The target is the addiction module antidote protein of the HigA family from Acetobacter, possibly a single domain of it.

Target sequence: MARNSLIPPTSPAAILREDVIPASGRTLDDLACAIGISREQFEHILNEKKEITPEIAKTLAKVFGGGGIWLKMQKEREDWFSENSP

Starting nanobody, numbered sequentially along the chain like the target: QVQLVETGGGLVQTGGSLRLSCKASGRDFFLYSMGWFRQAPGKERDFVAKITGLARTTTYADSVKGRFTISRDNASNMVYLLMNNLKPEDTAVYYCAAGLLASSRYTRPRHFDYWGQGTQVTVSS

The predicted pose of the binder on its target:
């Protein structure tokens, strides 16, 4: 696997916004309720203003599937920024 | 890790049709956007088509729009490219690719993390 080190790994929020949520056919209110967080917290996660905690990642896996991929994507992105920050 | 294997290439006459298949291995296939690229000798890999994981939103290169159809079967981890009304200009090695960048703006090879070995398509006049 080769990844361009100049491009950060995809965020879990980007996948949610661009594919998973549109495919669900559910409102943001319904999804926030299913995840167990406020609509405002969910929007902050989707806009990358708040990190996904391990607890939220577990709930995302229950609601959307994907097992550990949610936390894995976030950790890979966090590691990339830690290694590539000015 | 995702492994991709393309099949279905071959020789076909102008105006003909082929269907390419791509078998993906690995967990969580349903979250990956899948794409097809093609490369003629001496040229760069060119975008052909892309389909998102769950919404199945499709994006096509202008040169194939209306003639090619990308589809996927998440239950079998398969991606397909149906190519109709083939032209000699479609002759290339076709590659299956996978990535997590779903937006339609991500259509360059660098936006995809995993690649197959390619399958040759030759369109004779």
């Amino acid at each position: 696997m080769a990844r361009n080190s100049l491009i950060p790994p995809t965020s879990p929020a980007a996948i949610l916004r661009e594919d998973v949520i549109p495919a669900s056919g559910r409102t943001l209110d319904d999804l926030a309720c299913a995840i167990g967080i406020s609509r405002e917290q969910f929007e902050h996660i989707l806009n990358e203003k708040k990190e996904i905690t391990p607890e939220i990642a577990k709930t995302l896996a229950k609601v959307f599937g994907g097992g550990g991929i949610w936390l894995k994507m976030q950790k890979e992105r966090e590691d990339w920024f830690s290694e590539n920050s000015p | 890790q995702v492994q991709l294997v393309e099949t279905g290439g071959g020789l076909v006459q102008t105006g003909g049709s082929l269907r390419l298949s791509c078998k993906a291995s690995g967990r969580d296939f349903f979250l990956y956007s899948m794409g097809w690229f093609r490369q003629a000798p001496g040229k760069e890999r060119d975008f052909v088509a892309k389909i998102t994981g769950l919404a199945r939103t499709t994006t096509y290169a202008d040169s194939v729009k209306g003639r090619f159809t990308i589809s996927r079967d998440n239950a079998s981890n398969m991606v397909y490219l149906l190519m109709n009304n083939l032209k000699p200009e479609d002759t290339a090695v076709y590659y299956c690719a996978a990535g997590l960048l779903a937006s339609s703006r991500y259509t360059r090879p660098r936006h995809f993390d995993y690649w197959g070995q390619g399958t040759q398509v030759t369109v004779s006049s």

The structures and effects described here are a model's predictions, plausible but untested by experiment.

## Step 1: positions 103 and 110

We begin with two mutations in the binder's CDR3, S103->Y and R110->E. Predicted affinity is much higher. Serine 103 offered a backbone hydrogen bond to target E18. Tyrosine trades this for a hydrogen bond to target R17 and lays its ring against A14 and E18 on the same helix. At 110, arginine touched target I7, while glutamate has no lasting partner.

Nearby, binder Y32 and L100 gain contact with target I69, and A102 with A14, while binder D28, A55 and L100 lose I69, A23 and I15 respectively. The tyrosine's broader coverage is an appealing explanation, but the mutations arrive together, so we cannot divide the credit. Both are kept in the parent, the best design so far, on which the next step builds.

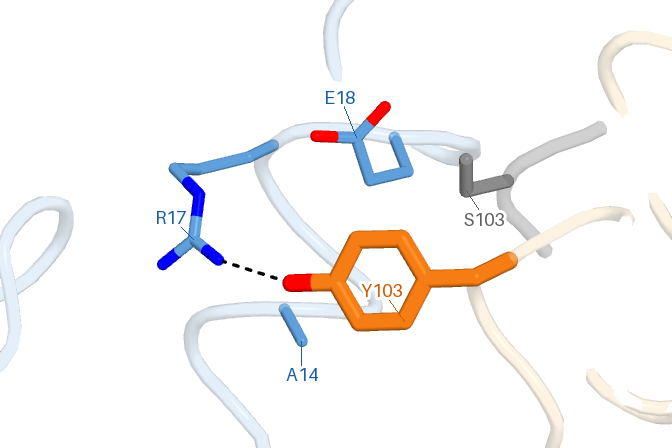
S103->Y beside target A14, R17 and E18, with the old side chain in gray, the new one in orange and target residues in blue. Each close-up shows one of several predicted models, with close polar atoms joined by dashes; a bond that most other predictions lack is treated as absent in the text.

## Step 2: positions 56 and 100

Next come R56->L in CDR2 and L100->T in CDR3, which are predicted to impair binding severely. In the parent, binder R56 only grazes target D19, but L100 rests against target I69 and M73 and makes a backbone hydrogen bond to T10. The variant has no reliable placement on the target. A short, polar threonine may fill that greasy patch poorly, though losing the arginine could also matter. The parent stays.

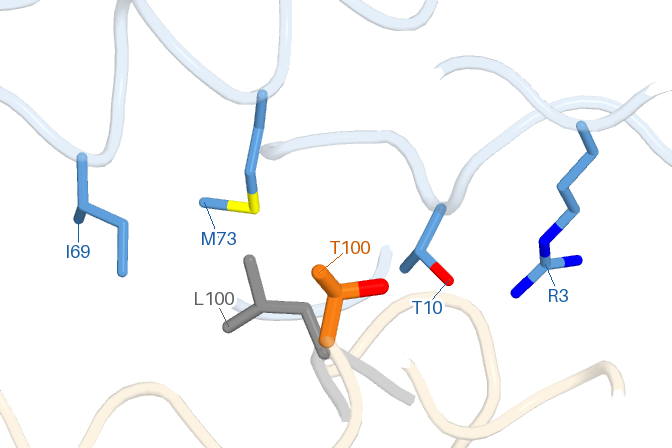
L100->T with target R3, T10, I69 and M73, the variant superimposed on the parent's pose.

## Step 3: position 31

With L31->A in CDR1, predicted affinity is much lower. The binder's leucine lies against target I69 and W70, whereas alanine merely brushes I15 and M73. The nanobody shifts, bringing its F30 to target I69 and its L54 to W70, and pulling D28, F30 and Y32 away from G66, G65 and I69. The leucine probably acts as a hydrophobic anchor that a methyl group cannot replace, and we keep it.

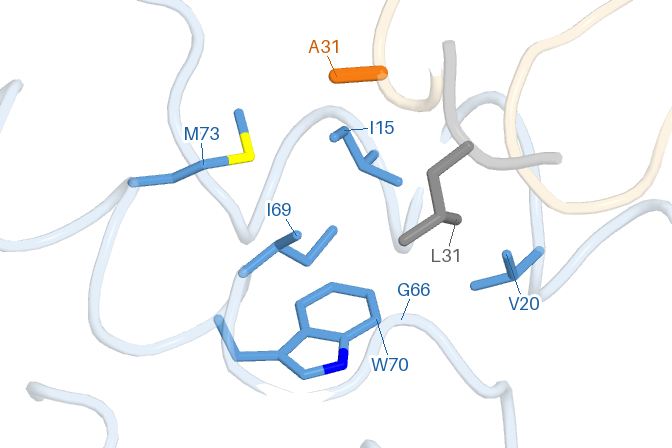
L31->A among target I15, V20, G66, I69, W70 and M73.

## Step 4: position 53

G53->P, in CDR2, is predicted to impair binding greatly. Glycine makes only glancing contact with target D19. Proline meets target I69 in a shifted pose, where binder D28 forms a salt bridge with K72 and F30 moves from G65 to G68 and I69. Binder L31 also loses target W70. This loop may need glycine's small size or backbone freedom, and proline offers neither. We leave the parent as it is.

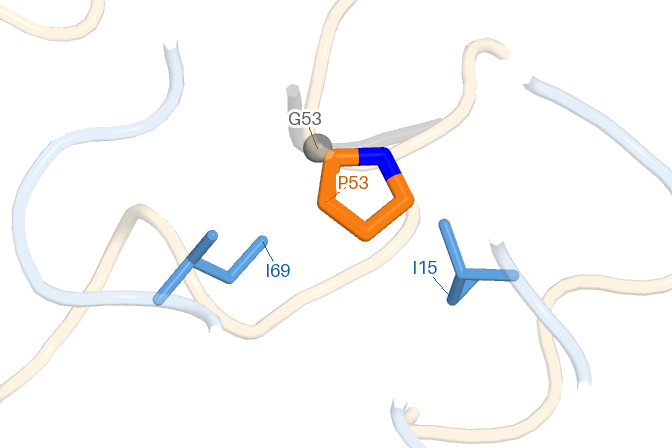
G53->P with target I15 and I69, the parent binder superimposed on the new pose.

## Step 5: positions 30 and 114

Now we pair F30->M in CDR1 with Y114->E in CDR3, and predicted affinity is far lower. Phenylalanine covered target G65 and G66, but methionine goes to I69. Binder Y114 lightly touched target K72, and glutamate finds no stable partner despite its complementary charge.

Again the pose moves. Binder R27 and D28 form salt bridges with target E76 and K72, although R27 also comes near the like charge of K72. Binder L31 leaves W70 and Y32 leaves I69. The new ion pairs apparently fail to repay the lost packing, whichever mutation is responsible. Neither is kept.

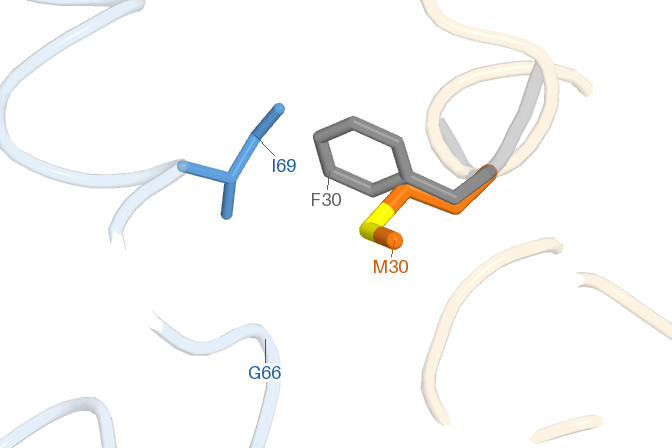
F30->M with target G66 and I69, the parent binder superimposed on the new pose.

## Step 6: position 102

For A102->Y in CDR3, the prediction is much lower affinity. The binder's alanine sits against target A14 and E18, and with tyrosine there the model cannot settle on a pose. A likely reading is that this spot lies too close to the helix to admit a ring. Alanine remains.

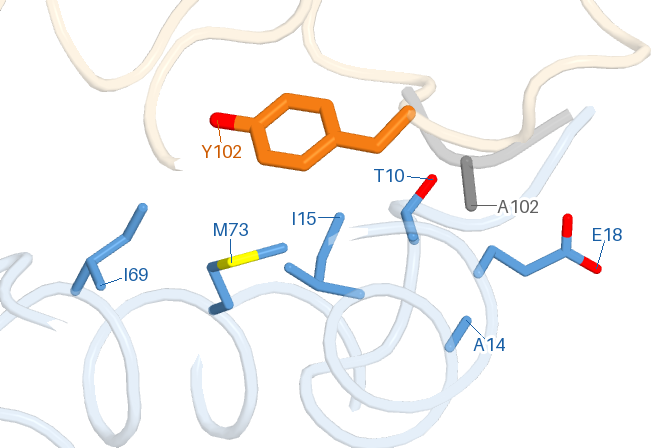
A102->Y with target T10, A14, I15, E18, I69 and M73.

## Step 7: positions 31 and 100

Changing two binder leucines, L31->V and L100->D, is predicted to impair binding. The nanobody adopts a different pose. Valine touches target M73 in place of I69 and W70, and aspartate keeps none of L100's contacts with target T10, I69 and M73. Shortening one hydrophobic side chain and charging another could each weaken the hold on this nonpolar surface. The parent retains both leucines.

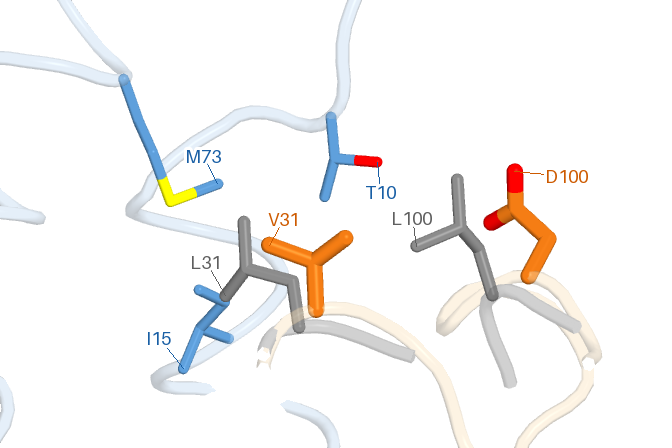
L31->V and L100->D with target T10, I15 and M73, the parent binder superimposed on the new pose.

## Step 8: position 28

Back in CDR1, D28->M gives much lower predicted affinity. Aspartate touches target G66, and methionine keeps that contact while reaching I69 as well. However, binder Y32 loses I69. Methionine may be displacing a more useful neighbour, but this small exchange hardly explains so large a drop. The mutation is set aside.

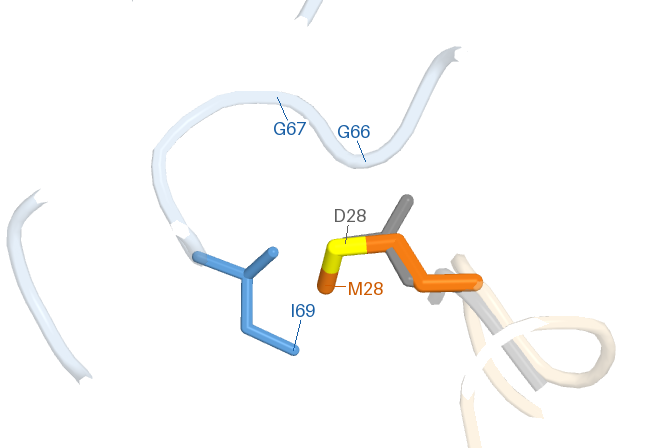
D28->M beside target G66, G67 and I69.

## Step 9: position 103

Predicted affinity with Y103->P is lower than the parent's. Proline still meets target E18, but the tyrosine's contact with A14 and its hydrogen bond to R17 are gone. This suggests that reach along the helix and a polar tip are useful here, so tyrosine stays.

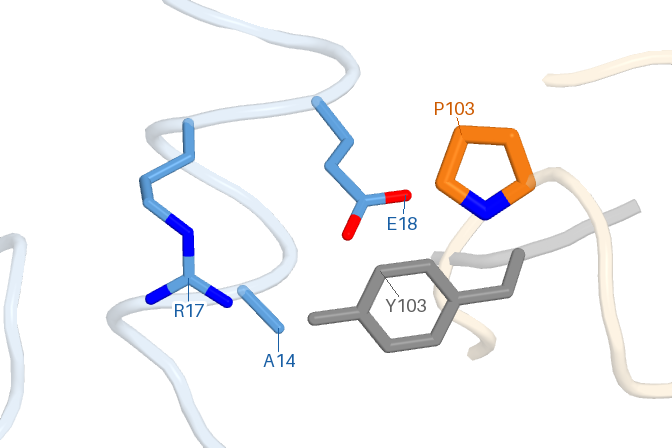
Y103->P beside target A14, R17 and E18.

## Step 10: position 53

G53->R is predicted to impair binding severely. One might expect arginine to pair with target D19, which the glycine skims, yet no convincing complex emerges. As with proline, the likely trouble is that this part of CDR2 has little room for a side chain or needs a backbone shape that favors glycine. We keep the parent.

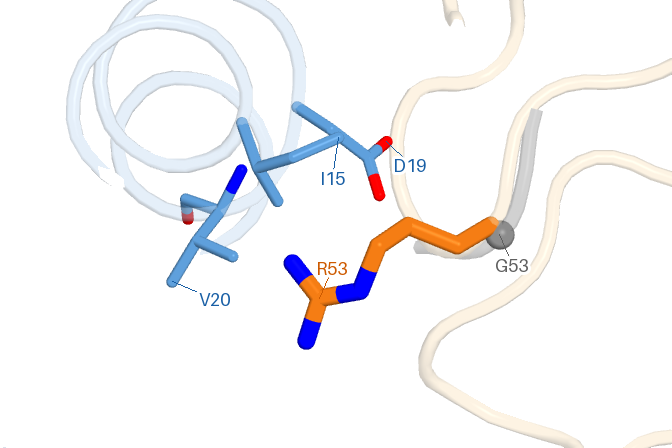
G53->R with target I15, D19 and V20, the variant superimposed on the parent's pose.

## Step 11: position 54

One residue along, L54->M is predicted to improve binding. Both leucine and methionine make a backbone hydrogen bond to target D19 and lean against V20, so the contacts alone do not explain the gain. Perhaps the flexible, unbranched methionine fits the helix surface more comfortably. This variant becomes the parent.

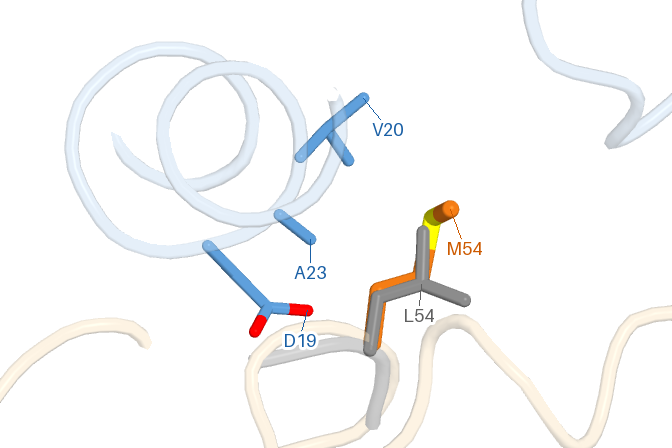
L54->M beside target D19, V20 and A23.

## Step 12: position 30

With F30->H in CDR1, predicted affinity is higher. Phenylalanine lay over target G65 and G66. Histidine keeps the G65 contact, gives up G66 and adds a hydrogen bond to the backbone of target F64. Glycine-rich loops leave their backbone exposed, which plausibly suits a flat ring that can also hydrogen bond. H30 joins the parent.

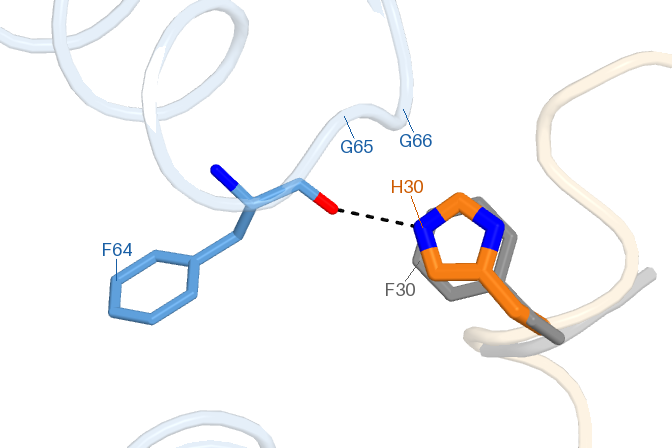
F30->H beside target F64, G65 and G66.

## Step 13: position 101

In CDR3, L101->Y is predicted to impair binding. Leucine has only faint contact with target T10 and I15. Tyrosine spreads across target I7, P9 and T10 and hydrogen bonds to the backbone of P8, while binder A55 gains A23. But binder A102 loses target A14, and H111 loses I7. The ring may win its contacts by disturbing the rest of its loop. We stay with leucine.

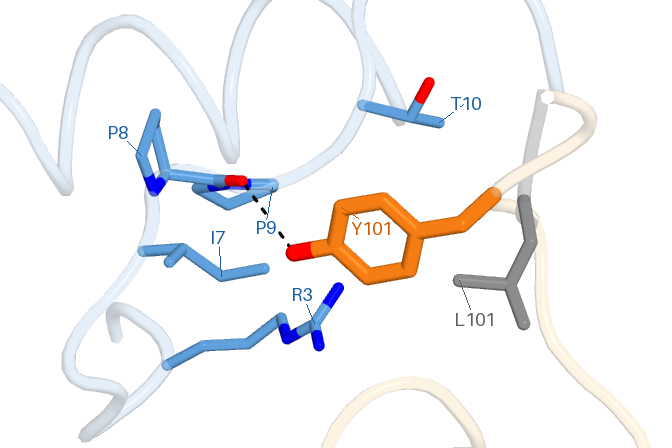
L101->Y with target R3, I7, P8, P9 and T10.

## Step 14: position 103

Y103->N lowers predicted affinity. Asparagine just reaches target E18, losing the tyrosine's contact with A14 and its hydrogen bond to R17. It can form hydrogen bonds but is probably too short to span this site, which agrees with the proline result. The parent is unchanged.

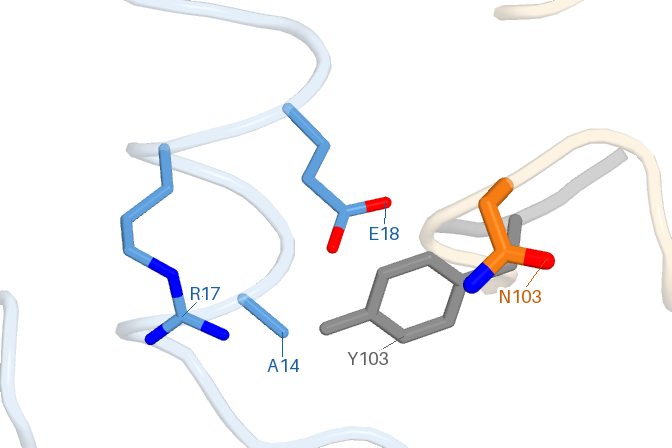
Y103->N beside target A14, R17 and E18.

## Step 15: position 110

E110->M leaves predicted affinity about the same. The binder's glutamate has no persistent partner. Methionine picks up target N4, while neighbouring binder H111 lets go of I7. These changes may cancel, or this edge of the interface may simply matter little. E110 is retained.

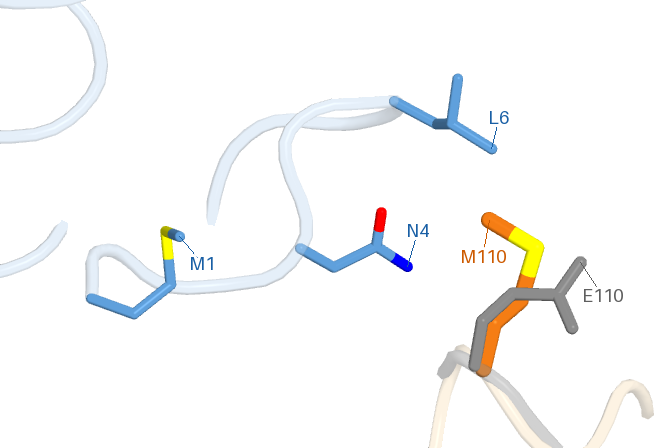
E110->M with target M1, N4 and L6.

## Step 16: positions 53 and 103

Here G53->A accompanies Y103->N, and predicted affinity is much lower. Alanine turns glycine's slight contact with target D19 into a backbone hydrogen bond, while asparagine again loses target A14 and R17 and scarcely meets E18. Binder H30 gains a hydrogen bond to the G66 backbone and A55 reaches A23, but Y106 loses target I7.

Y103->N alone cost less, so even a methyl group at 53 appears unwelcome, despite the added bonds. Neither mutation goes forward.

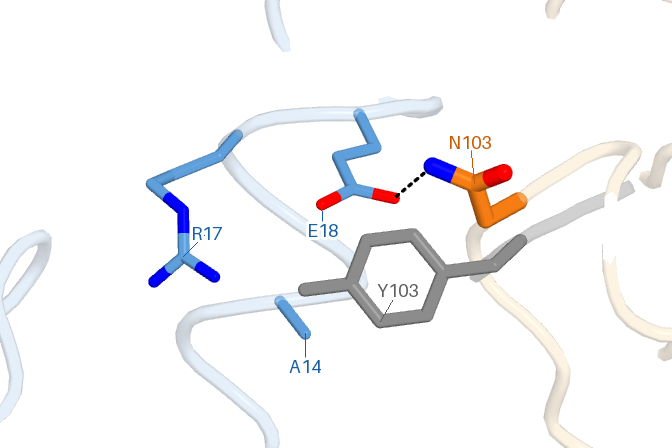
Y103->N, one mutation of this pair, beside target A14, R17 and E18.

## Step 17: positions 100 and 102

Together, L100->Q and A102->N are predicted to impair binding greatly. In the parent, binder L100 engages target T10, I69 and M73, and A102 fits against A14 and E18. The variant yields no dependable pose. Polar amides may suit neither the hydrophobic site nor the tight one, though we cannot separate their effects. The parent stands.

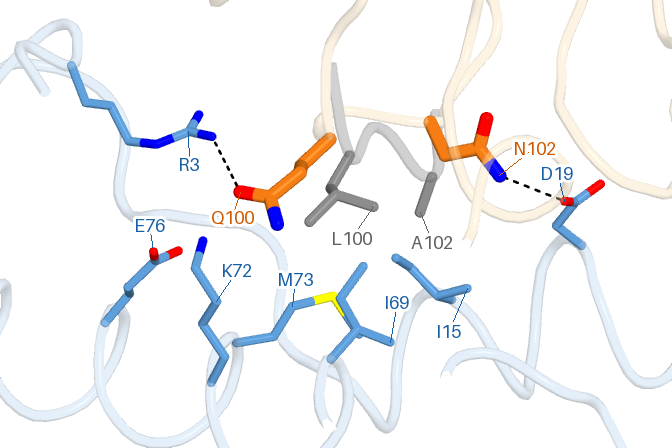
L100->Q and A102->N with target R3, I15, D19, I69, K72, M73 and E76.

## Step 18: positions 103 and 106

Replacing two CDR3 tyrosines, Y103->N and Y106->G, makes predicted affinity far lower. Binder N103 and S104 form backbone hydrogen bonds to target E18, but the ring's packing and its bond to R17 disappear. Glycine also abandons Y106's contact with target I7. The drop exceeds that of Y103->N alone, suggesting that Y106 contributes by covering I7 or steadying the loop. Both tyrosines stay.

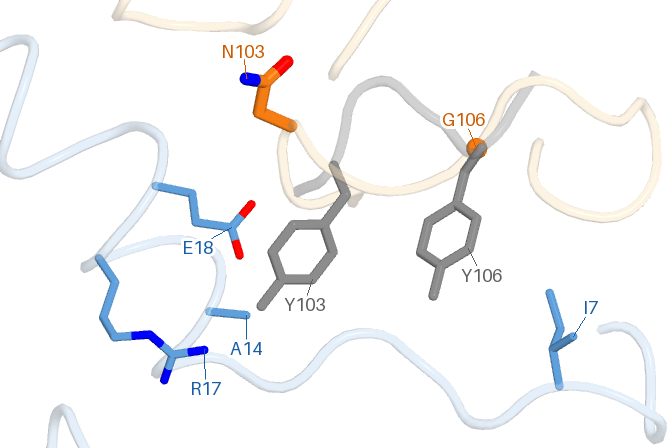
Y103->N and Y106->G with target I7, A14, R17 and E18.

## Step 19: position 102

For A102->W, predicted affinity is much lower. Tryptophan keeps alanine's contacts with target A14 and E18 and adds T10 and I15. Touching more of the target is therefore no guarantee of a better fit. As with tyrosine, crowding is a reasonable suspicion, although the contacts do not demonstrate it. We keep alanine.

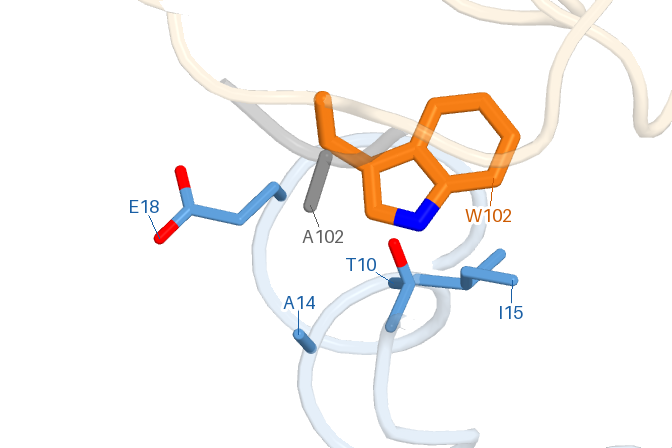
A102->W among target T10, A14, I15 and E18.

## The resulting design

The best design is the parent from step 12, carrying F30->H, L54->M, S103->Y and R110->E. Its modelled interface is confident, and its predicted affinity is much higher than that of the starting nanobody.

Its sequence is: QVQLVETGGGLVQTGGSLRLSCKASGRDFHLYSMGWFRQAPGKERDFVAKITGMARTTTYADSVKGRFTISRDNASNMVYLLMNNLKPEDTAVYYCAAGLLAYSRYTRPEHFDYWGQGTQVTVSS

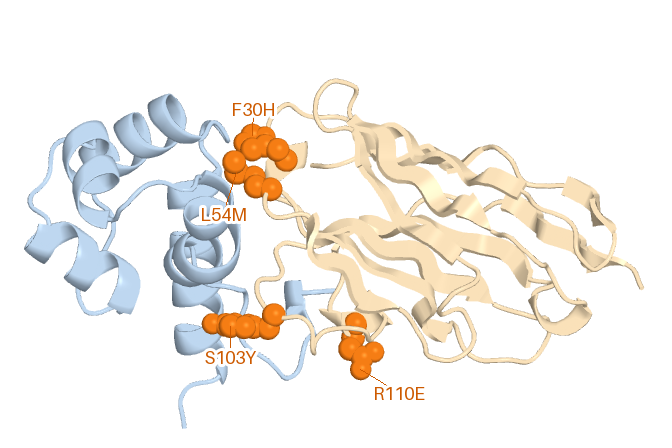
The whole final complex, with the target in pale blue, the binder in pale orange and side chains that differ from the start as orange spheres.

So what does this target want? The predictions favor hydrophobic cover for its I69, W70 and M73, supplied by binder L31 and L100 with help from Y32. The evidence is clearest for L31, since L100 was only changed alongside other residues. Along the target helix bearing A14, R17 and E18, they favor a small residue at binder 102 next to a long aromatic with a polar tip at 103.

At target D19 and V20, the preferred CDR2 keeps glycine at 53, has methionine at 54, and hydrogen bonds to D19 through T52 and the backbone of 54 and 55. The target's F64 to G66 stretch is best met by a hydrogen-bonding ring, histidine, at binder 30. Y106 appears useful over target I7, while position 110 accepts glutamate or methionine about equally.

The predictions argue against replacing G53, enlarging A102, shortening L31 or Y103, and probably against making L100 polar. They also discourage methionine at 28 and tyrosine at 101, where new contacts come with the loss of a neighbour's.